# A nanobody against a helix-turn-helix DNA binding domain protein

The starting design was a 121-residue nanobody modelled against a helix-turn-helix DNA binding domain protein. No binder described here was made or assayed; all structures and binding effects are predictions.

Target: MAPTDDAPRHPSVQHTLELLSSSDELLAKYLAGVPFSGQEQVVRSVNYTAQEVAQHLSDGPELAAGLRKLLEARDCFERQAQIDADG

Starting binder, numbered sequentially rather than by an antibody scheme: QWQLVESGGGLVQAGGSLRLSCTASGFTSRIRIMGWYRQTAGNEREWVAFIFSSGKLVYADSVEGRFTISRDNAKNTVYLQMNSLKPEDTAVYYCAAYAQNWRPFGEILYWGQGTPVTVSS

Co-folded model of the target and the binder:
Amino acid sequence: MAPTDDAPRHPSVQHTLELLSSSDELLAKYLAGVPFSGQEQVVRSVNYTAQEVAQHLSDGPELAAGLRKLLEARDCFERQAQIDADG
Amino acid sequence: QWQLVESGGGLVQAGGSLRLSCTASGFTSRIRIMGWYRQTAGNEREWVAFIFSSGKLVYADSVEGRFTISRDNAKNTVYLQMNSLKPEDTAVYYCAAYAQNWRPFGEILYWGQGTPVTVSS
């Protein structure tokens, strides 16, 4: 089965999608079958949402803005997860 | 047009060694991970070893200590050094690359054609 190569997306969309991609650490855990922590699961959920949205929407200012807002939201959620861990 | 080209498979006696190679070319997407899966007849492919663009290495328990994955970035090539081979290592070994597509956006695992390895007792 031949993979599909695609033209890059607009740079404003592509850059933010790269930031919302899974980290090497998260991918290593996935490949090795290691369970995700609650914080890792939060990050995974936001990143997955970005991927789903991008699959269904054309490039444009609203998509670019929405993805940037998702990235900012991920930062907030990570901070809340740290507060919860601290106790 | 992307390619993953494997080489180095063959017949070897138990206790012996083989080195597999896989060269990636023609990818328009960033390759994040390269590595190896293997498959015996009638079974699902199982992962063997991966090397990440960061340099991180991951091995399946069944091969840890016996197999070593490495990379030559100048040649865009990964290697699997297989030592202390056992008959249970007999399989078709597939090179794999984990890369991003941009349309539709997603991360995709790409496969080579496979190189057969037979370990006889």

The binder's I33, W47, F50, F52 and Y98 covered a helical target patch formed by L27, A28, L31 and A32. Beside it, binder R32 paired with target D24, while CDR3 reached toward neighbouring helices and the target's N-terminal segment. Each step modified the working design, the best variant up to that point.

## The aromatic side chains and the arginines

Step 1 made W102R in CDR3, where the tryptophan had rested against target P8, Q14 and E18. The variant lost predicted affinity and was dropped. It could not be placed reliably on the target, so the explanation is tentative: a flexible, charged chain may have been a poor substitute for a flat ring.

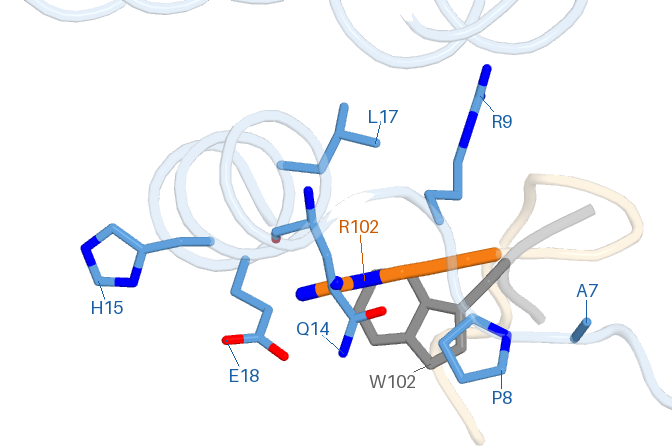
W102R overlaid on the earlier pose, with the old side chain gray, the new one orange, and target residues including P8, Q14 and E18 blue. These views use one predicted model apiece and draw its polar contacts as dashes; the description keeps to bonds found in a majority of the models.

Step 2 combined F52Y in CDR2 with Y110F in CDR3. Binder F52 had touched target D24, L27 and A28, and binder Y110 had touched target P3. The pair was computed to reduce affinity and was discarded. No dependable pose emerged, and the effect of adding one hydroxyl could not be separated from that of removing the other.

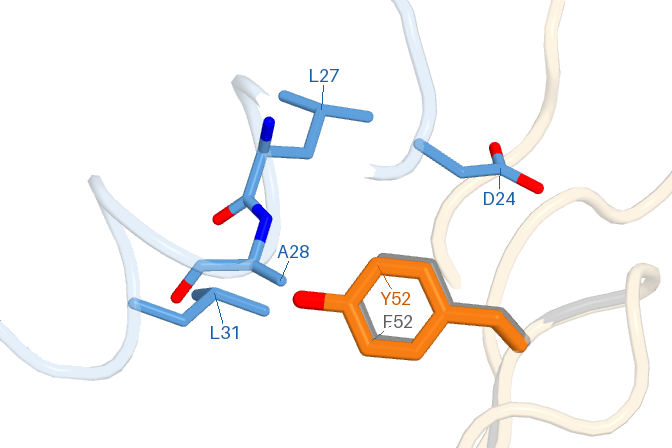
F52Y overlaid on the earlier pose, beside target D24, L27, A28 and L31.

Step 3 made F50L in CDR2, replacing a ring that lay against target L31. Predicted binding dropped, so phenylalanine stayed. The variant's placement was uncertain, but leucine may have covered this nonpolar surface less fully.

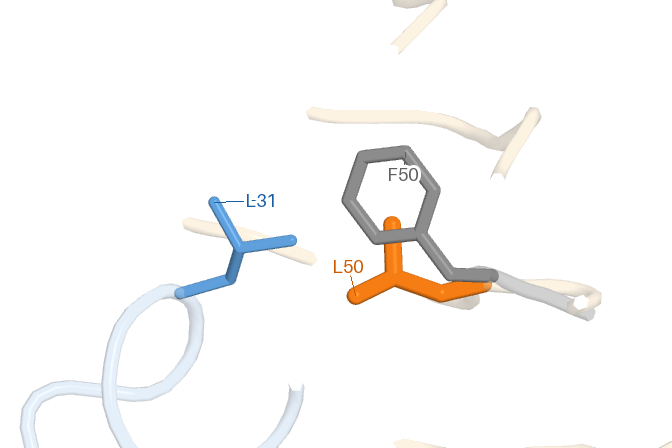
F50L beside target L31.

Step 4 made R32Y in CDR1. The arginine had formed a salt bridge with target D24 and a hydrogen bond to the backbone of target S22. Calculations indicated that the mutation disfavored complex formation, and it was rejected. No reliable contacts could be assigned, though losing the positive charge opposite the aspartate was a plausible cause.

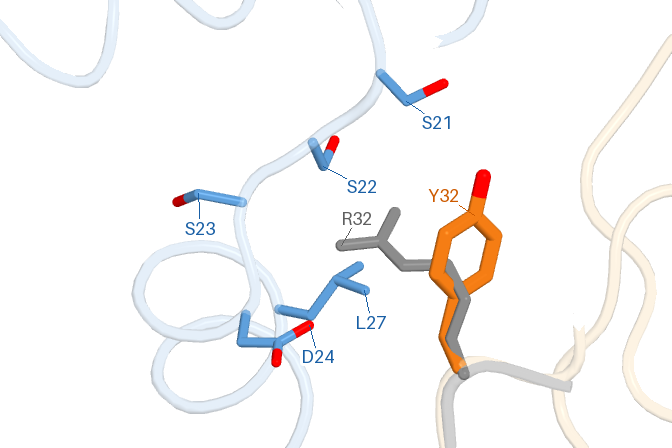
R32Y overlaid on the earlier pose, near target S21, S22 and D24.

Step 5 made Y110W, enlarging the ring that met target P3. Afterward, predicted affinity was about the same, and tyrosine was retained. In a shifted pose, the tryptophan reached target A2 and P3, while CDR3 lost contact with target P8 and R9. These changes may have offset one another.

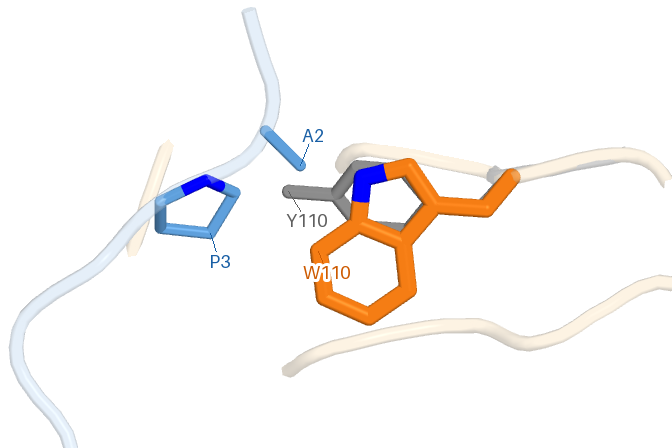
Y110W near target A2 and P3, with the old binder overlaid on the new pose.

Step 6 made R103Y in CDR3. This arginine had formed a salt bridge with target D59 but also lay against the like-charged target R9. The variant roughly kept its predicted affinity and was not adopted. The pose shifted, and the tyrosine met target Q55. Giving up an attraction and a repulsion together may have left little net effect.

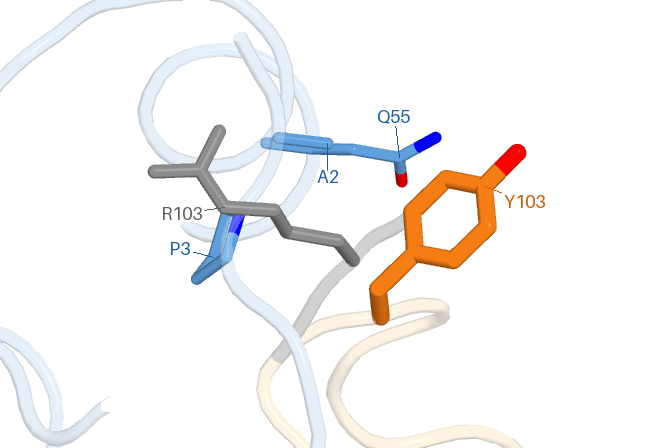
R103Y near target A2, P3 and Q55, with the old binder overlaid on the new pose.

## Around target D24 and its helix

Step 7 paired R32Y with F52I, replacing the arginine that held target S22 and D24 and the ring over target D24, L27 and A28. This was an affinity-reducing change in the model and was set aside. No trustworthy pose was found. Because R32Y had already fared poorly alone, the result said little about isoleucine.

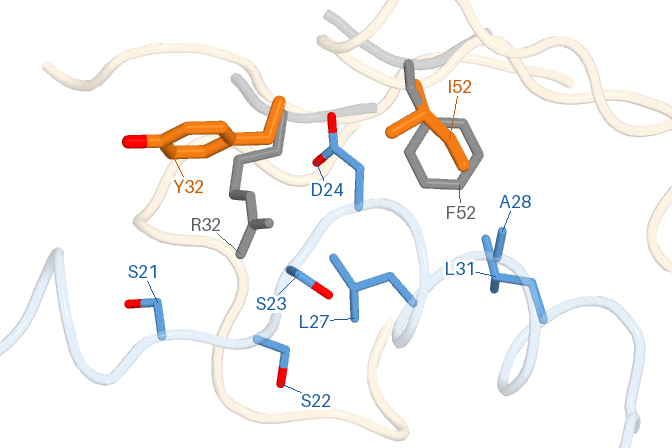
R32Y and F52I overlaid on the earlier pose, near target S22, D24, L27 and A28.

Step 8 made R32G, removing the side chain that reached target S22 and D24. Modelled binding fell, and the starting sequence remained the working design. The pose was unresolved, but losses with both a large and a tiny replacement suggested that arginine's chemistry mattered beyond its bulk.

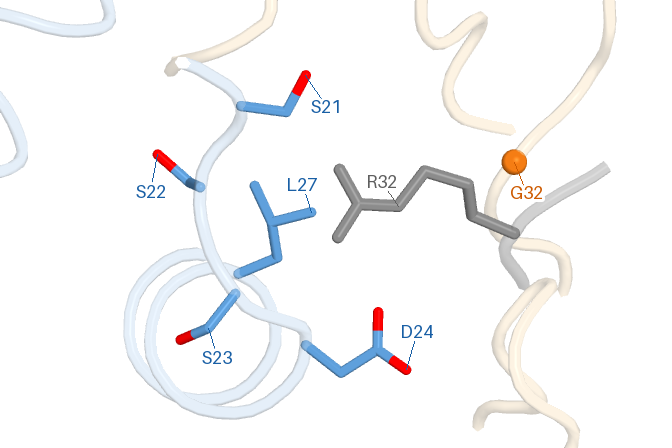
R32G near target S21, S22 and D24.

Step 9 combined F52L with Y98L in CDR3. Both rings had touched target L27, and binder F52 had also met target D24 and A28. Calculations indicated that the pair strongly favored complex formation, and it entered the working design.

Binder L52 now lay against target D24, E25 and A28, while binder L98 met target L27 and L31. Binder I33 and F50 gained contact with target A28, and framework Y37 hydrogen-bonded to the backbone of target L31. The smaller side chains probably let the helix settle closer, although neither mutation was tested alone.

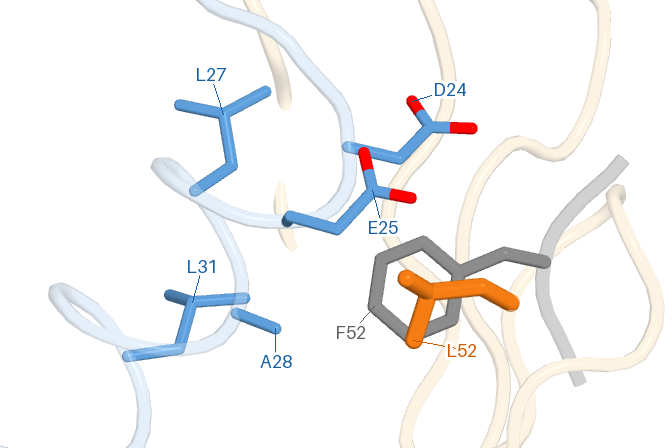
F52L beside target D24, E25, L27 and A28.

## The CDRs along the target's loops and helices

Step 10 combined R103Q with G106E. Binder R103 had contacted target residues D6 through R9 and D59, whereas binder G106 only grazed target Q51. After these mutations, computed affinity was essentially unchanged, and neither was kept. Binder Q103 made backbone hydrogen bonds to target T4 and D6, and binder E106 hydrogen-bonded to target S22 and Q51. Lost interactions, including the bond from binder E107 to target Q51, may have cancelled these gains.

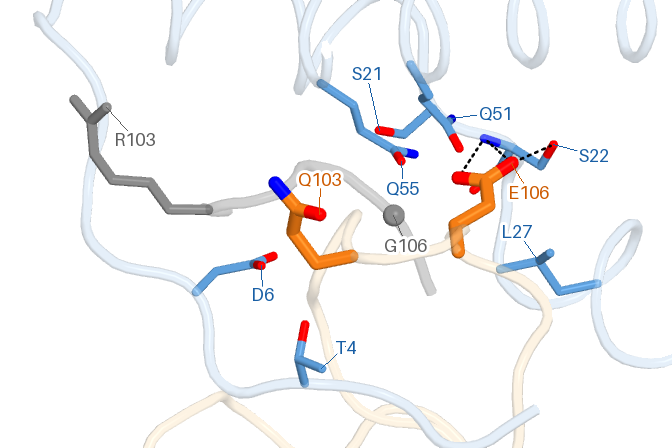
R103Q and G106E near target T4, D6, S22 and Q51, with the old binder overlaid on the new pose.

Step 11 made W102I and R103W. The original tryptophan had touched target D6, P8, Q14 and E18, and the arginine had linked the target's D6 to R9 loop with its D59. The variant lost modelled affinity and was dropped. Binder I102 touched only target P8, and binder W103 lay on target P3 and R9. Both positions lost their backbone hydrogen bonds to target D6, which may have loosened CDR3.

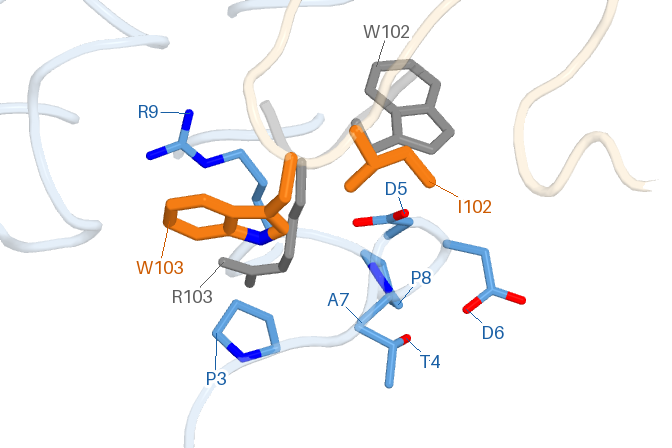
W102I and R103W near target P3, D6, P8 and R9.

Step 12 combined T28I in CDR1 with L52F. The threonine had hydrogen-bonded to the backbone of target T4, and the leucine had met target D24, E25 and A28. The change was predicted to reduce affinity greatly and was rejected. Binder I28 found no stable partner, binder F52 touched target D24 and A28 but not E25, and binder S53 lost its hydrogen bond to target D24. Either the missing hydroxyl or the bulkier ring could have been responsible.

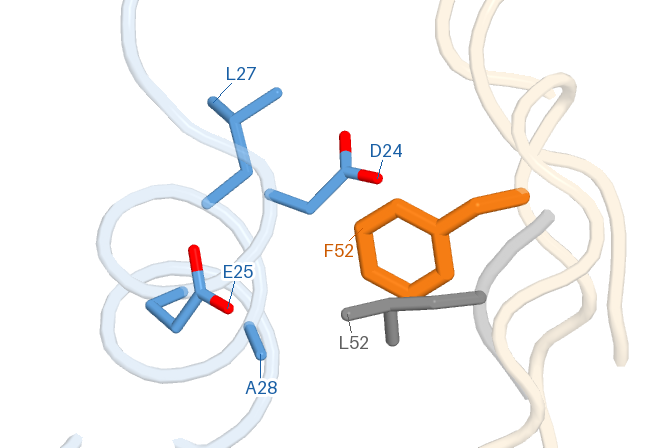
L52F beside target D24, E25, L27 and A28.

Step 13 made G106I, at the glycine that skimmed target Q51. Predicted binding rose, and the mutation joined the working design. The isoleucine only brushed target Q51 and Q55, so its own contacts did not explain the gain. It may have restrained CDR3, where binder Q100 and N101 gained hydrogen bonds to target S21 and D6, respectively.

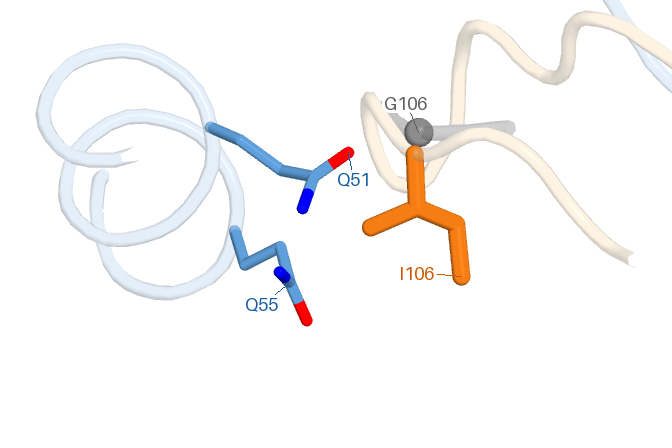
G106I near target Q51 and Q55.

Step 14 made L98D, replacing the leucine seated against target L27 and L31. Calculations indicated that this strongly disfavored complex formation, so leucine stayed. No credible pose resulted. Burying a carboxylate against leucines strips away its water without supplying a polar partner, which was the likely penalty.

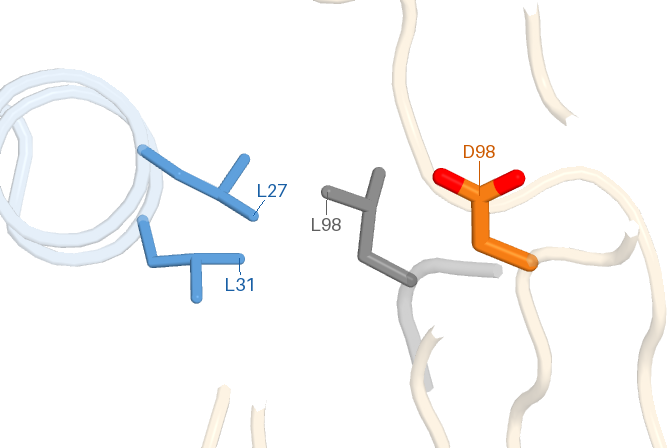
L98D beside target L27 and L31.

Step 15 combined R32N with S53G in CDR2. The arginine had bonded to target S21, S22 and D24, while the serine made only glancing contact with target D24. Afterward, expected affinity was far lower, and both mutations were discarded. The complex could not be modelled with confidence. Asparagine's shorter reach and lack of charge fitted the earlier losses at this position, though the glycine may have contributed.

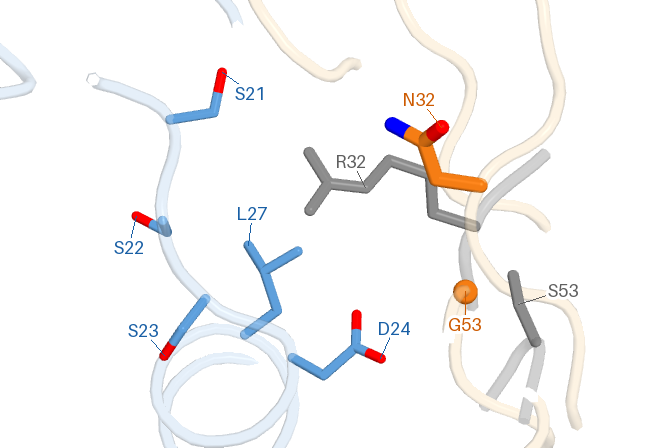
R32N and S53G near target S21, S22 and D24.

## CDR3 beside target D6 and P8

Step 16 made N101Y and R103K. The asparagine had hydrogen-bonded to target D6, and the arginine's partners had included target D59 and the backbone of target A7 and P8. The variant lost predicted affinity and was not kept. Binder Y101 lay against target P3 and D6 without a hydrogen bond, and binder K103 retained only target D6 and R9. The lost polar interactions probably mattered, even with the positive charge preserved.

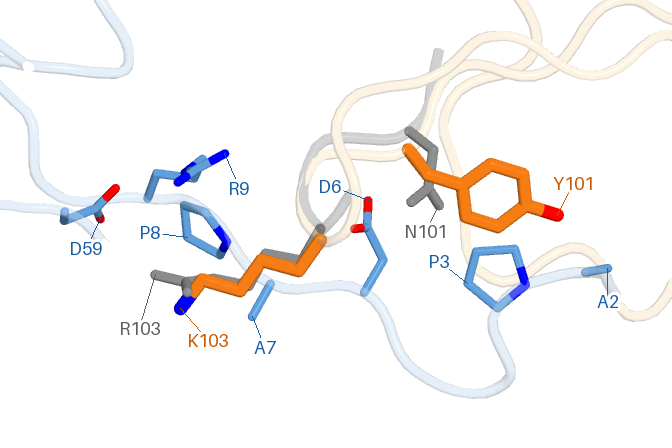
N101Y and R103K near target P3, D6, R9 and D59.

Step 17 made W102H, where tryptophan had spread across target D6, A7, P8, Q14, L17 and E18. This was an affinity-enhancing change in the model, and it was carried forward. Histidine kept contact with target D6 and P8 and hydrogen-bonded to target Q14, while binder S29 gained a bond to target D6. A compact polar ring apparently suited this partly polar site.

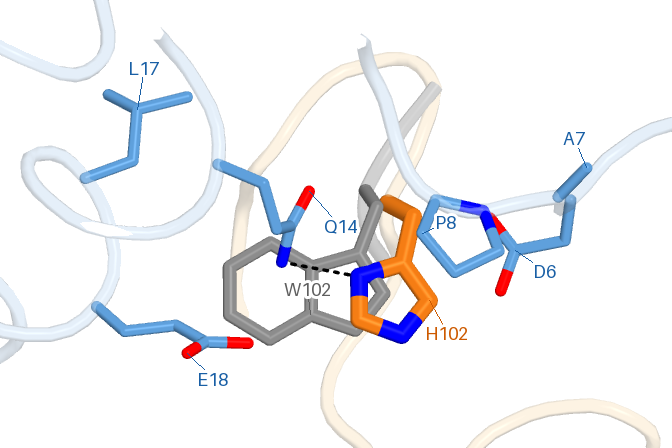
W102H among target D6, P8, Q14 and E18.

Step 18 made H102R, replacing the ring that touched target D6 and P8 and bonded to target Q14. Computed binding dropped, so histidine remained. Arginine bonded to the backbone of target D6 but lost target Q14, and binder S29 and R103 lost their bonds to target D6. As in step 1, a long charged chain seemed to fit less well than a ring.

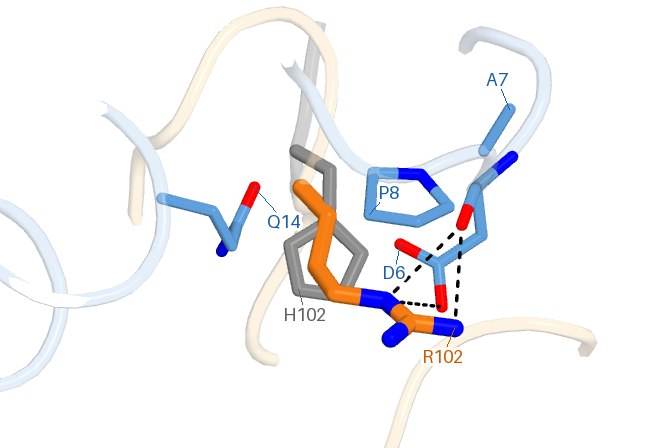
H102R near target D6, A7, P8 and Q14.

## The whole interface

The best design overall carried F52L, Y98L, W102H and G106I. Its predicted binding was far better than the start's, and its interface was modelled with confidence.

Final binder: QWQLVESGGGLVQAGGSLRLSCTASGFTSRIRIMGWYRQTAGNEREWVAFILSSGKLVYADSVEGRFTISRDNAKNTVYLQMNSLKPEDTAVYYCAALAQNHRPFIEILYWGQGTPVTVSS

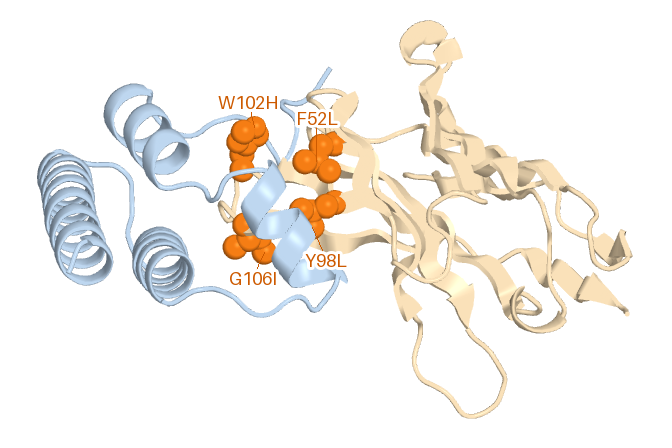
The final complex, with the target pale blue, the binder pale orange, and side chains that differ from the start as orange spheres.

The predictions favored a close hydrophobic fit along the target helix from D24 to A32, supplied by binder I33, W47, F50 and the paired leucines L52 and L98. Beside it, they favored arginine at binder position 32, reaching target S21, S22 and D24. In CDR3, they preferred histidine at 102, facing target D6, P8 and Q14, and isoleucine over glycine at 106. Binder positions 103 and 110 were more permissive, accepting tyrosine and tryptophan, respectively.

The predictions argued against replacing binder R32, shrinking F50 to leucine, putting an acid at 98 or placing arginine at 102. Aromatic rings at binder position 52 and the loss of polar T28 or N101 also appeared unfavorable, though that evidence came only from paired mutations.